# Reading a minibinder interface with FdhE, mutation by mutation

A loop tryptophan, with its broad indole ring, is the most distinctive residue of this site on the formate dehydrogenase accessory protein FdhE from Actinomycetota. A 91-residue minibinder faced the site with its second and fourth helices. All structures and binding effects described here were predicted by computation, and none was measured experimentally.

Target sequence: MVMRSVAGARTGEDVEDLRAWLGQLDGAPEVHETVVLHCPAHGEDPPIWAYVEADAGAGLARRRCLACGTAVHLLDSEARWNHPPMWACAGCGHSIAELAAGLSVPDGEHVEWVALAARCVECGRLAGLTDVVVDRTPLAEVLSGL

Starting binder: GKKIELPKDVASPKGFLRFVKELARERDKMTAADQFEAIASLIRAMIENGKSEEEARERLDYISKTLKGEEMEFVMKNARLALRLLYKLKQ

Co-folded model of the target and the binder:
């Protein structure tokens, strides 16, 4: 699992620092696109603040909006759901995160890898949540599943 | 984890204070997520009852000046965070 091998405690002041961090991961596939996750019920401003459940080894994640409770499974996570534990910040134990995804799109058209990462809203600690190799899937299709 | 129900009068100053005190007493029996959700429920109830962000902040300030203790300080820190996040969405 490439995301788990990213070393060191790193903090960010906002979700844009999380996006930048996703572009600088050592030992990971090259990230060509990043996207900040939003609650589909609230639009694109501000970013989502969410509870997260994730299984780093299985490429599974689900987020639930703090404000309205709307939940979204990452890509095909619902079909493969194995009830992973609630995420908590490794630095401070807090449960709410801002979220972003990094996408590897070597040909500019098809995604081959997706990483989901969190910024703790309490202490700013950045952390990988999960990542998954995908069968060369059109970028727009992957984005719609984030 | 231990769940704490919101009282019907939670938006009133008295109900708000009672809920915060109960949460401080019981938080060690709750997961971190359950603790924060209880606090978030309190702030959402303030919003649903038309209380301004300023009024909610004044209630937290009053409690912080009046009641002390390590458990209360953790609850109040999380409540200020929940207030900041949830009232931002109501703009």
């Amino acid at each position: 699992m490439v995301m788990r091998s990213v070393a060191g405690a790193r903090t960010g002041e906002d979700v844009e620092d999380l996006r930048a961090w996703l572009g600088q991961l050592d030992g990971a596939p090259e990230v060509h696109e990043t996207v900040v996750l939003h609650c589909p019920a609230h639009g694109e401003d501000p970013p989502i603040w969410a509870y997260v459940e994730a299984d780093a080894g299985a490429g599974l994640a689900r987020r639930r909006c703090l404000a309205c409770g709307t939940a979204v499974h990452l890509l095909d996570s619902e079909a493969r759901w194995n009830h992973p534990p609630m995420w908590a910040c490794a630095g401070c134990g807090h449960s709410i995160a801002e979220l972003a995804a990094g996408l590897s799109v070597p040909d500019g058209e098809h995604v081959e890898w997706v990483a989901l990462a969190a910024r703790c809203v309490e202490c700013g600690r950045l952390a990988g949540l999960t990542d998954v190799v995908v069968d060369r899937t059109p970028l727009a299709e992957v984005l719609s599943g984030l | 984890g231990k769940k704490i129900e919101l009282p019907k009068d939670v938006a009133s100053p008295k109900g708000f204070l009672r809920f915060v005190k109960e949460l401080a007493r019981e938080r060690d029996k709750m997961t971190a997520a359950d603790q924060f959700e209880a606090i978030a429920s309190l702030i959402r109830a303030m919003i649903e009852n038309g209380k301004s962000e300023e009024e909610a902040r004044e209630r937290l300030d009053y409690i912080s000046k009046t009641l002390k203790g390590e458990e209360m300080e953790f609850v109040m820190k999380n409540a200020r965070l929940a207030l900041r996040l949830l009232y931002k969405l109501k703009q």

Each variant was made from, and compared with, the parent sequence, meaning the best design up to that point. All mutations were in the binder.

## 1. F36Y and K88I

Together, F36Y in helix 2 and K88I in helix 4 were predicted to destabilize the complex greatly. Binder F36 had rested against target L66, H94 and I96, and binder K88 against target W49. The variant could not be placed reliably, so its contacts were unknown. A hydroxyl entering a largely nonpolar patch or the loss of lysine's reach could each have been responsible.

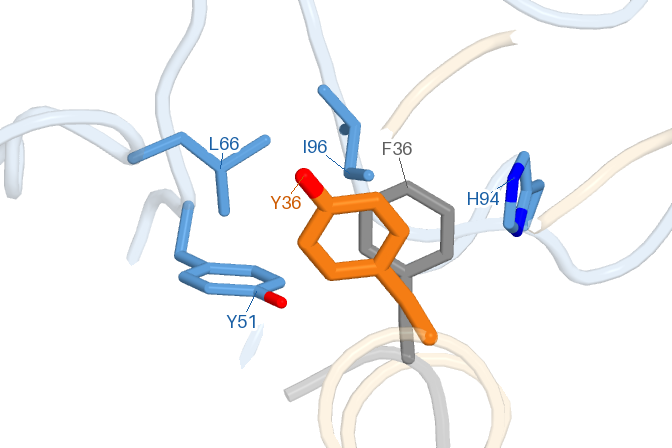
F36Y is shown with the old side chain in gray, the new one in orange, and target Y51, L66, H94 and I96 in blue. These views use one predicted model apiece and draw its polar contacts as dashes; the text follows the consensus of the predictions, so the two can differ.

## 2. D34E

D34E in helix 2 left predicted stability essentially unchanged, and the parent sequence was kept. Neither aspartate nor the longer glutamate held a lasting contact with the target in this pose.

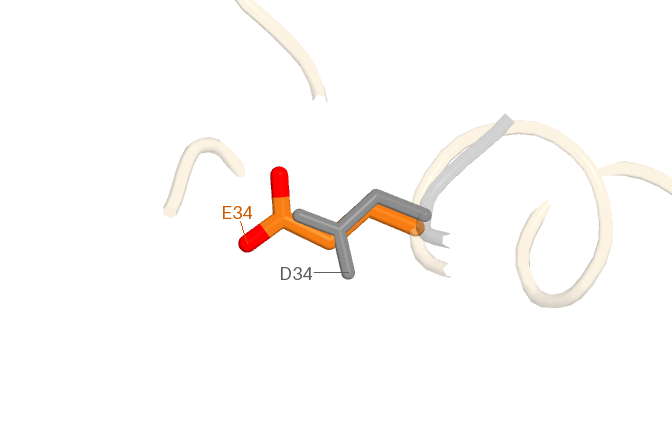
D34E is shown with no target residue near enough to draw.

## 3. L6V

The loop mutation L6V was predicted neither to stabilize nor to destabilize the complex, and was not kept. Neither side chain engaged the target consistently, which probably explains the indifference.

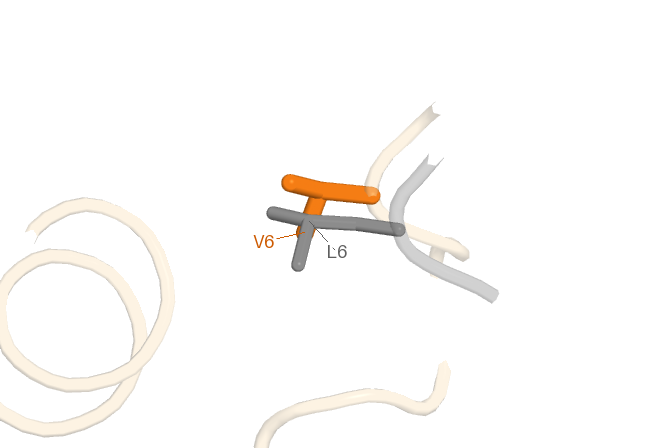
L6V is shown without target residues, as none lay close enough.

## 4. L89S

L89S in helix 4 was predicted to stabilize the complex and was carried forward. Leucine had leaned on target P46, W49 and A67, whereas serine only grazed them. The contacts alone did not explain the gain, although a small polar side chain may have fitted more easily beside these residues.

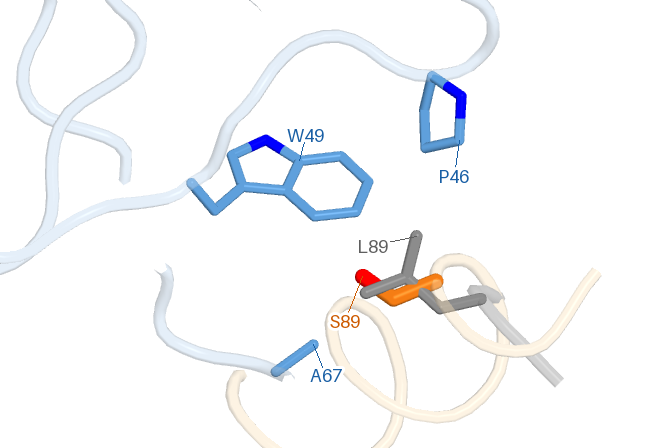
L89S is shown beside target P46, W49 and A67.

## 5. L85Y

With L85Y in helix 4, the prediction was a large destabilization, so the parent sequence stood. Leucine had lain against target W49 and L66, and the tyrosine variant had no dependable binding pose. A rigid ring tipped with a hydroxyl was plausibly too long and too polar for this hydrophobic spot.

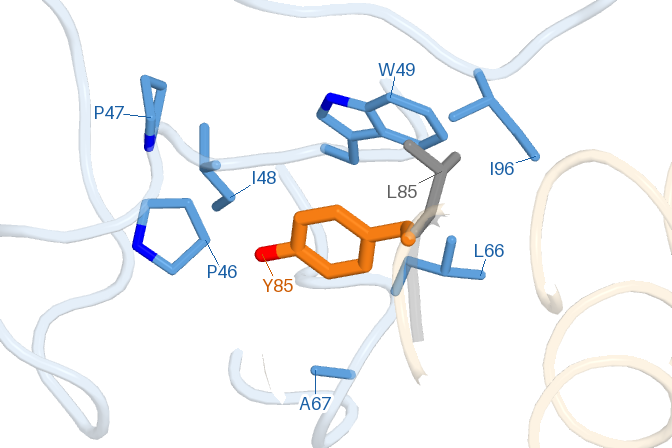
L85Y is shown among target residues including W49, L66, A67 and I96.

## 6. F36L and L85N

Combining F36L in helix 2 with L85N in helix 4 was predicted to stabilize the complex, and both entered the parent sequence. The pose shifted. Binder position 36 left target L66, H94 and I96 for Y51 and M86, while binder N85 kept contact with target W49 but lost L66.

Elsewhere, binder D34 gained a salt bridge to target R64, and binder A33 and R44 reached target E53 and A67, respectively. The salt bridge from binder K77 to target E122 disappeared, as did the packing of binder E37 against target Y51 and binder L86 against target A67. This comparison alone could not assign the gain to either mutation.

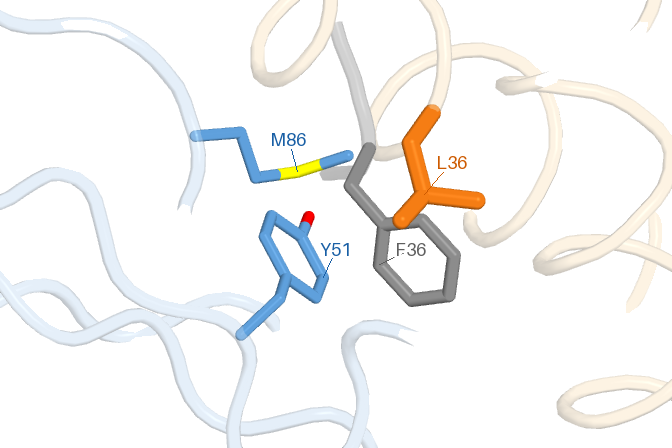
F36L is shown with target Y51 and M86, with the old binder laid onto the new pose.

## 7. T31K and A33Y

T31K in a loop and A33Y in helix 2 were jointly predicted to destabilize the complex severely, and were dropped. Binder T31 had only brushed target E53, while binder A33 sat against target Y51 and E53. No trustworthy pose emerged for the variant. Tyrosine may have needed more room than alanine left, but the lysine could also have contributed.

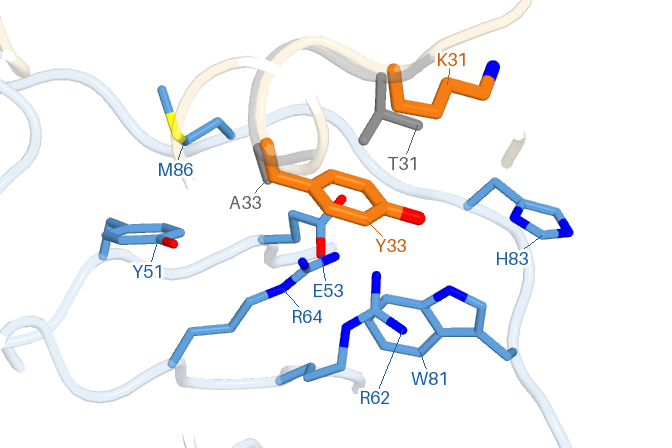
A33Y and T31K are shown on the earlier design's pose, near target residues including Y51, E53, R64 and M86.

## 8. E37F

A large predicted destabilization followed E37F in helix 2, leaving the parent sequence in place. Glutamate had hydrogen-bonded to target Y51, with both side-chain and backbone interactions, whereas the variant's placement was uncertain. Phenylalanine's side chain cannot replace a carboxylate as a hydrogen-bond acceptor, a likely reason for the loss.

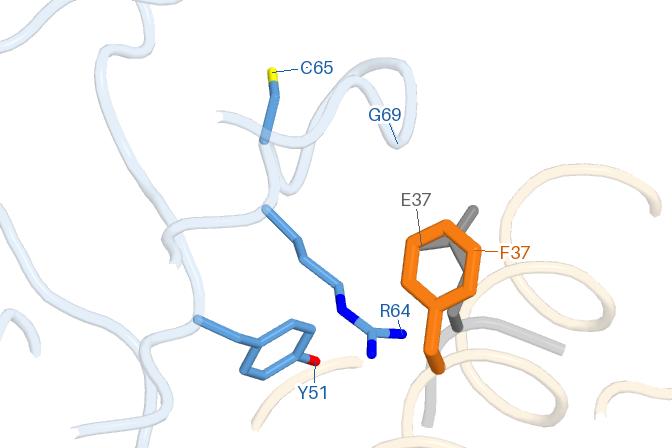
E37F is shown with target Y51, R64, C65 and G69.

## 9. N85L

N85L, restoring the original residue in helix 4, was predicted to stabilize the complex greatly and was adopted. Asparagine had touched only target W49, but leucine reached W49, L66, I96 and V121. Binder S89 also settled against target W49. Leucine probably filled this hydrophobic pocket without the cost of burying a polar amide.

This result also untangled variant 6. The new parent sequence differed from variant 4 only by F36L, so that mutation accounted for the earlier predicted gain, while L85N had held it back.

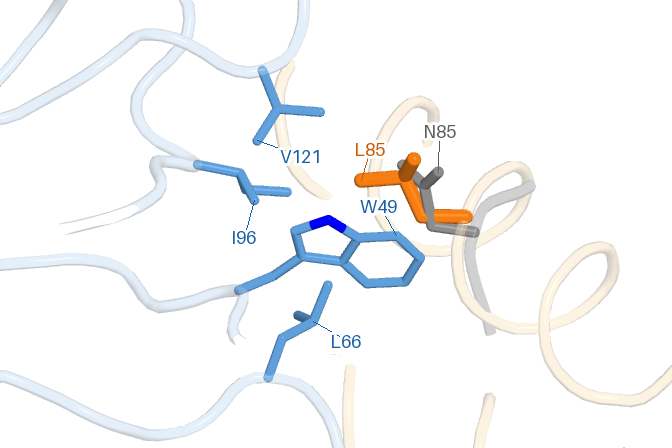
N85L is shown with target W49, L66, I96 and V121.

## 10. L85F

L85F was predicted to destabilize the complex, so leucine stayed. Phenylalanine retained target W49 and V121 but lost L66 and I96, and binder S89 drew away from target W49. Hydrophobicity alone was apparently insufficient. As with tyrosine, a flat ring seemed to fit less well than branched leucine.

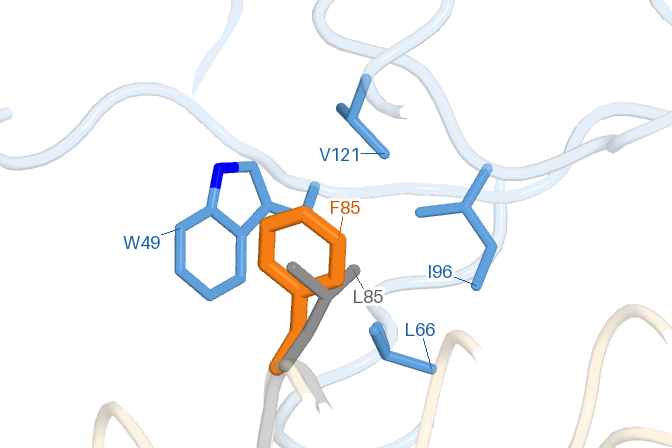
L85F is shown with target W49, L66, I96 and V121.

## 11. K77Y

K77Y in helix 4 made no appreciable difference to predicted stability and was not retained. Both residues hydrogen-bonded to the backbone of target C92 and lay along target G93 and H94. In this pose, the positive charge appeared dispensable.

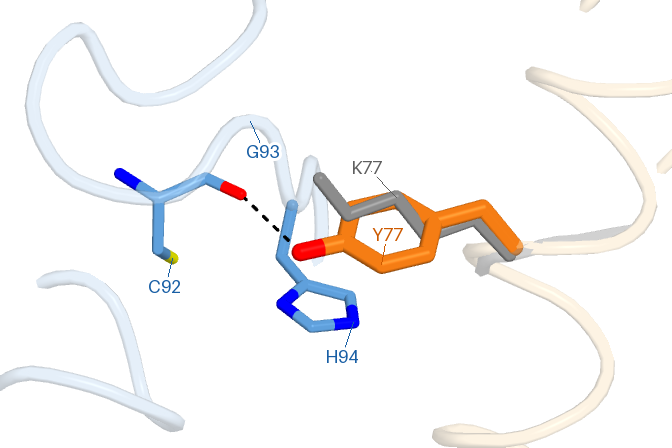
K77Y is shown beside target C92, G93 and H94.

## 12. D34Q and F74S

Pairing D34Q in helix 2 with F74S in helix 4 left predicted stability about level, and the parent sequence remained. Binder position 34 lost its salt bridge to target R64, and position 74 its contacts with target M86 and A88. Binder A33 and K77 also parted from target Y51 and G93, respectively. Meanwhile, binder E37 met target R64 and binder L86 met target A67. Either these gains compensated, or the lost interactions had contributed little.

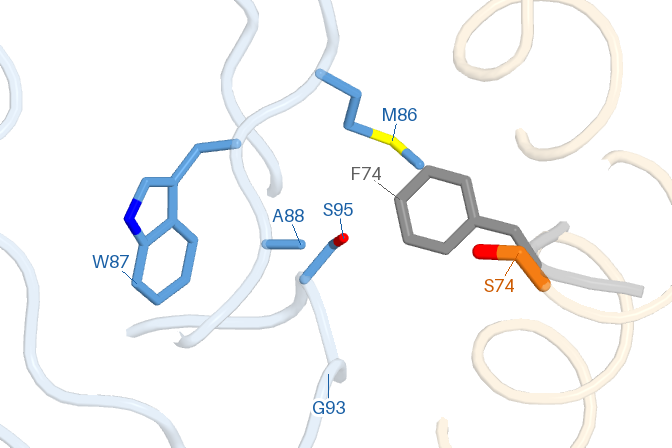
F74S is shown with target M86, W87, A88, G93 and S95.

## 13. A82F and L86M

The helix 4 pair A82F and L86M was predicted to destabilize the complex and was set aside. Both original residues had touched target L66. Phenylalanine still did, but methionine moved to target A67, whose backbone also gained a hydrogen bond from binder R44. Crowding around target L66 was one possible cause, though neither mutation was tested alone.

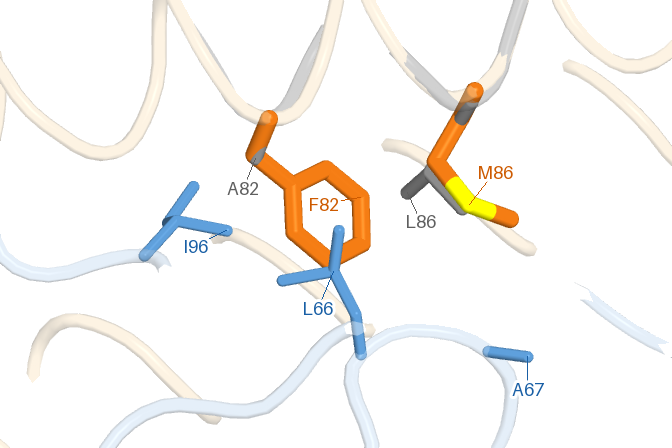
L86M and A82F are shown with target L66, A67 and I96.

## 14. N78Q

Predicted stability held steady with N78Q in helix 4, and asparagine was kept. Glutamine preserved the contacts with target H94 and S95, including the hydrogen bonding to S95, and also bonded to the backbone of target G93. Either amide seemed to suit this loop. An added hydrogen bond need not help, since its partners must give up bonds to water.

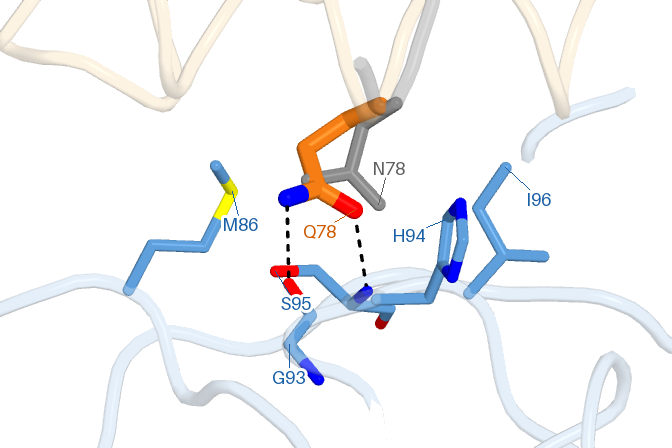
N78Q is shown with target M86, G93, H94, S95 and I96.

## 15. A40K

A40K in helix 2 was predicted to destabilize the complex sharply and was discarded. Alanine had made only glancing contact with target L66, and the lysine variant found no convincing pose. A long, charged side chain probably could not fit here. A residue with little contact may still have little room to grow.

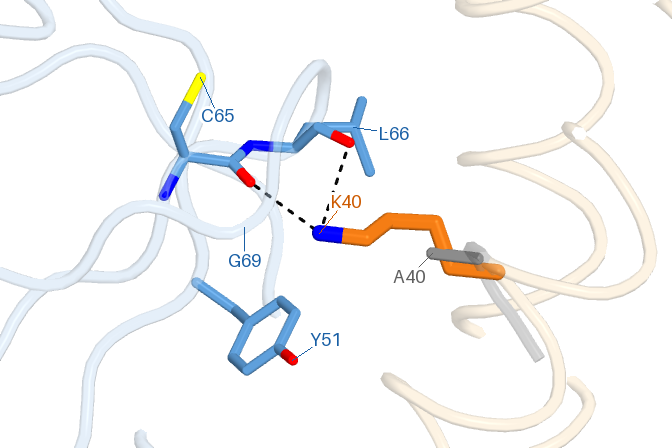
A40K is shown with target Y51, C65, L66 and G69.

## 16. D34E and R44W

For D34E with R44W, both in helix 2, the prediction was strong destabilization, and neither was kept. Binder R44 had hydrogen-bonded to the backbone of target L66 and lain across A67 and C68. Tryptophan offered only a hydrogen bond to the backbone of target A67.

The salt bridge to target R64 passed from binder position 34 to binder E37, which lost its hydrogen bonds to target Y51. Binder L86 gained target A67, while binder K77 lost target G93. D34E had been neutral in variant 2, but that preceded the pose shift, so R44W could not be given all the blame.

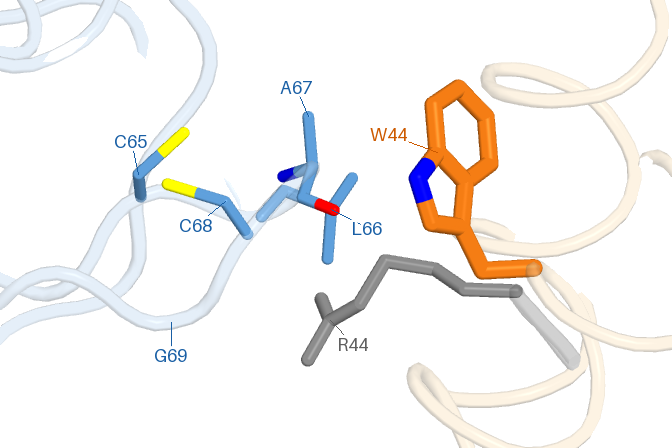
R44W is shown with target C65, L66, A67, C68 and G69.

## 17. E37I

E37I in helix 2 was predicted to destabilize the complex greatly, and glutamate stayed. Isoleucine nestled against target Y51, R64 and G69, but the hydrogen bonds to Y51 vanished. Binder R44 gained a hydrogen bond to the backbone of target A67, while binder N78 lost one to target S95. Binder A33 and K77 also lost touch with target Y51 and G93, respectively. Taken with E37F, this suggested that nonpolar contact could not replace glutamate's hydrogen bonding.

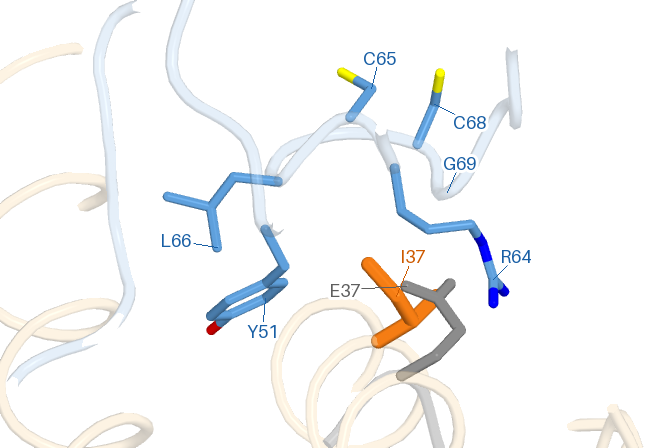
E37I is shown with target residues including Y51, R64 and G69.

## The resulting design

Variant 9 was the best overall. It differed from the start only by F36L and L89S, which together were predicted to stabilize the complex greatly, and its interface was modelled with confidence.

Final binder: GKKIELPKDVASPKGFLRFVKELARERDKMTAADQLEAIASLIRAMIENGKSEEEARERLDYISKTLKGEEMEFVMKNARLALRLLYKSKQ

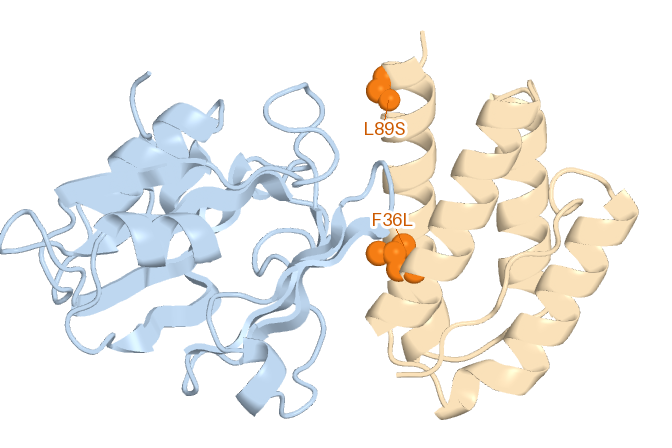
The whole final complex is shown with the target in pale blue, the binder in pale orange, and the side chains changed by F36L and L89S as orange spheres.

## What FdhE wants from a binder

On binder helix 4, the predictions favored leucine at 85, fitted among target W49, L66, I96 and V121, over asparagine or the aromatic residues tried. They also preferred serine to leucine at 89. Binder positions 77 and 78, facing the target loop from C92 to S95, tolerated replacements that preserved their hydrogen bonds.

On binder helix 2, the predictions favored glutamate at 37, hydrogen-bonded to target Y51, with leucine at 36 against target Y51 and M86 and a small alanine at 40. Keeping binder A33 and R44, along with A82 and L86 on helix 4, also looked prudent, although that evidence came only from paired mutations.

The clearest things to avoid, according to the predictions, were hydrophobic replacements at binder position 37, a long charged side chain at 40, and a ring or polar amide at 85.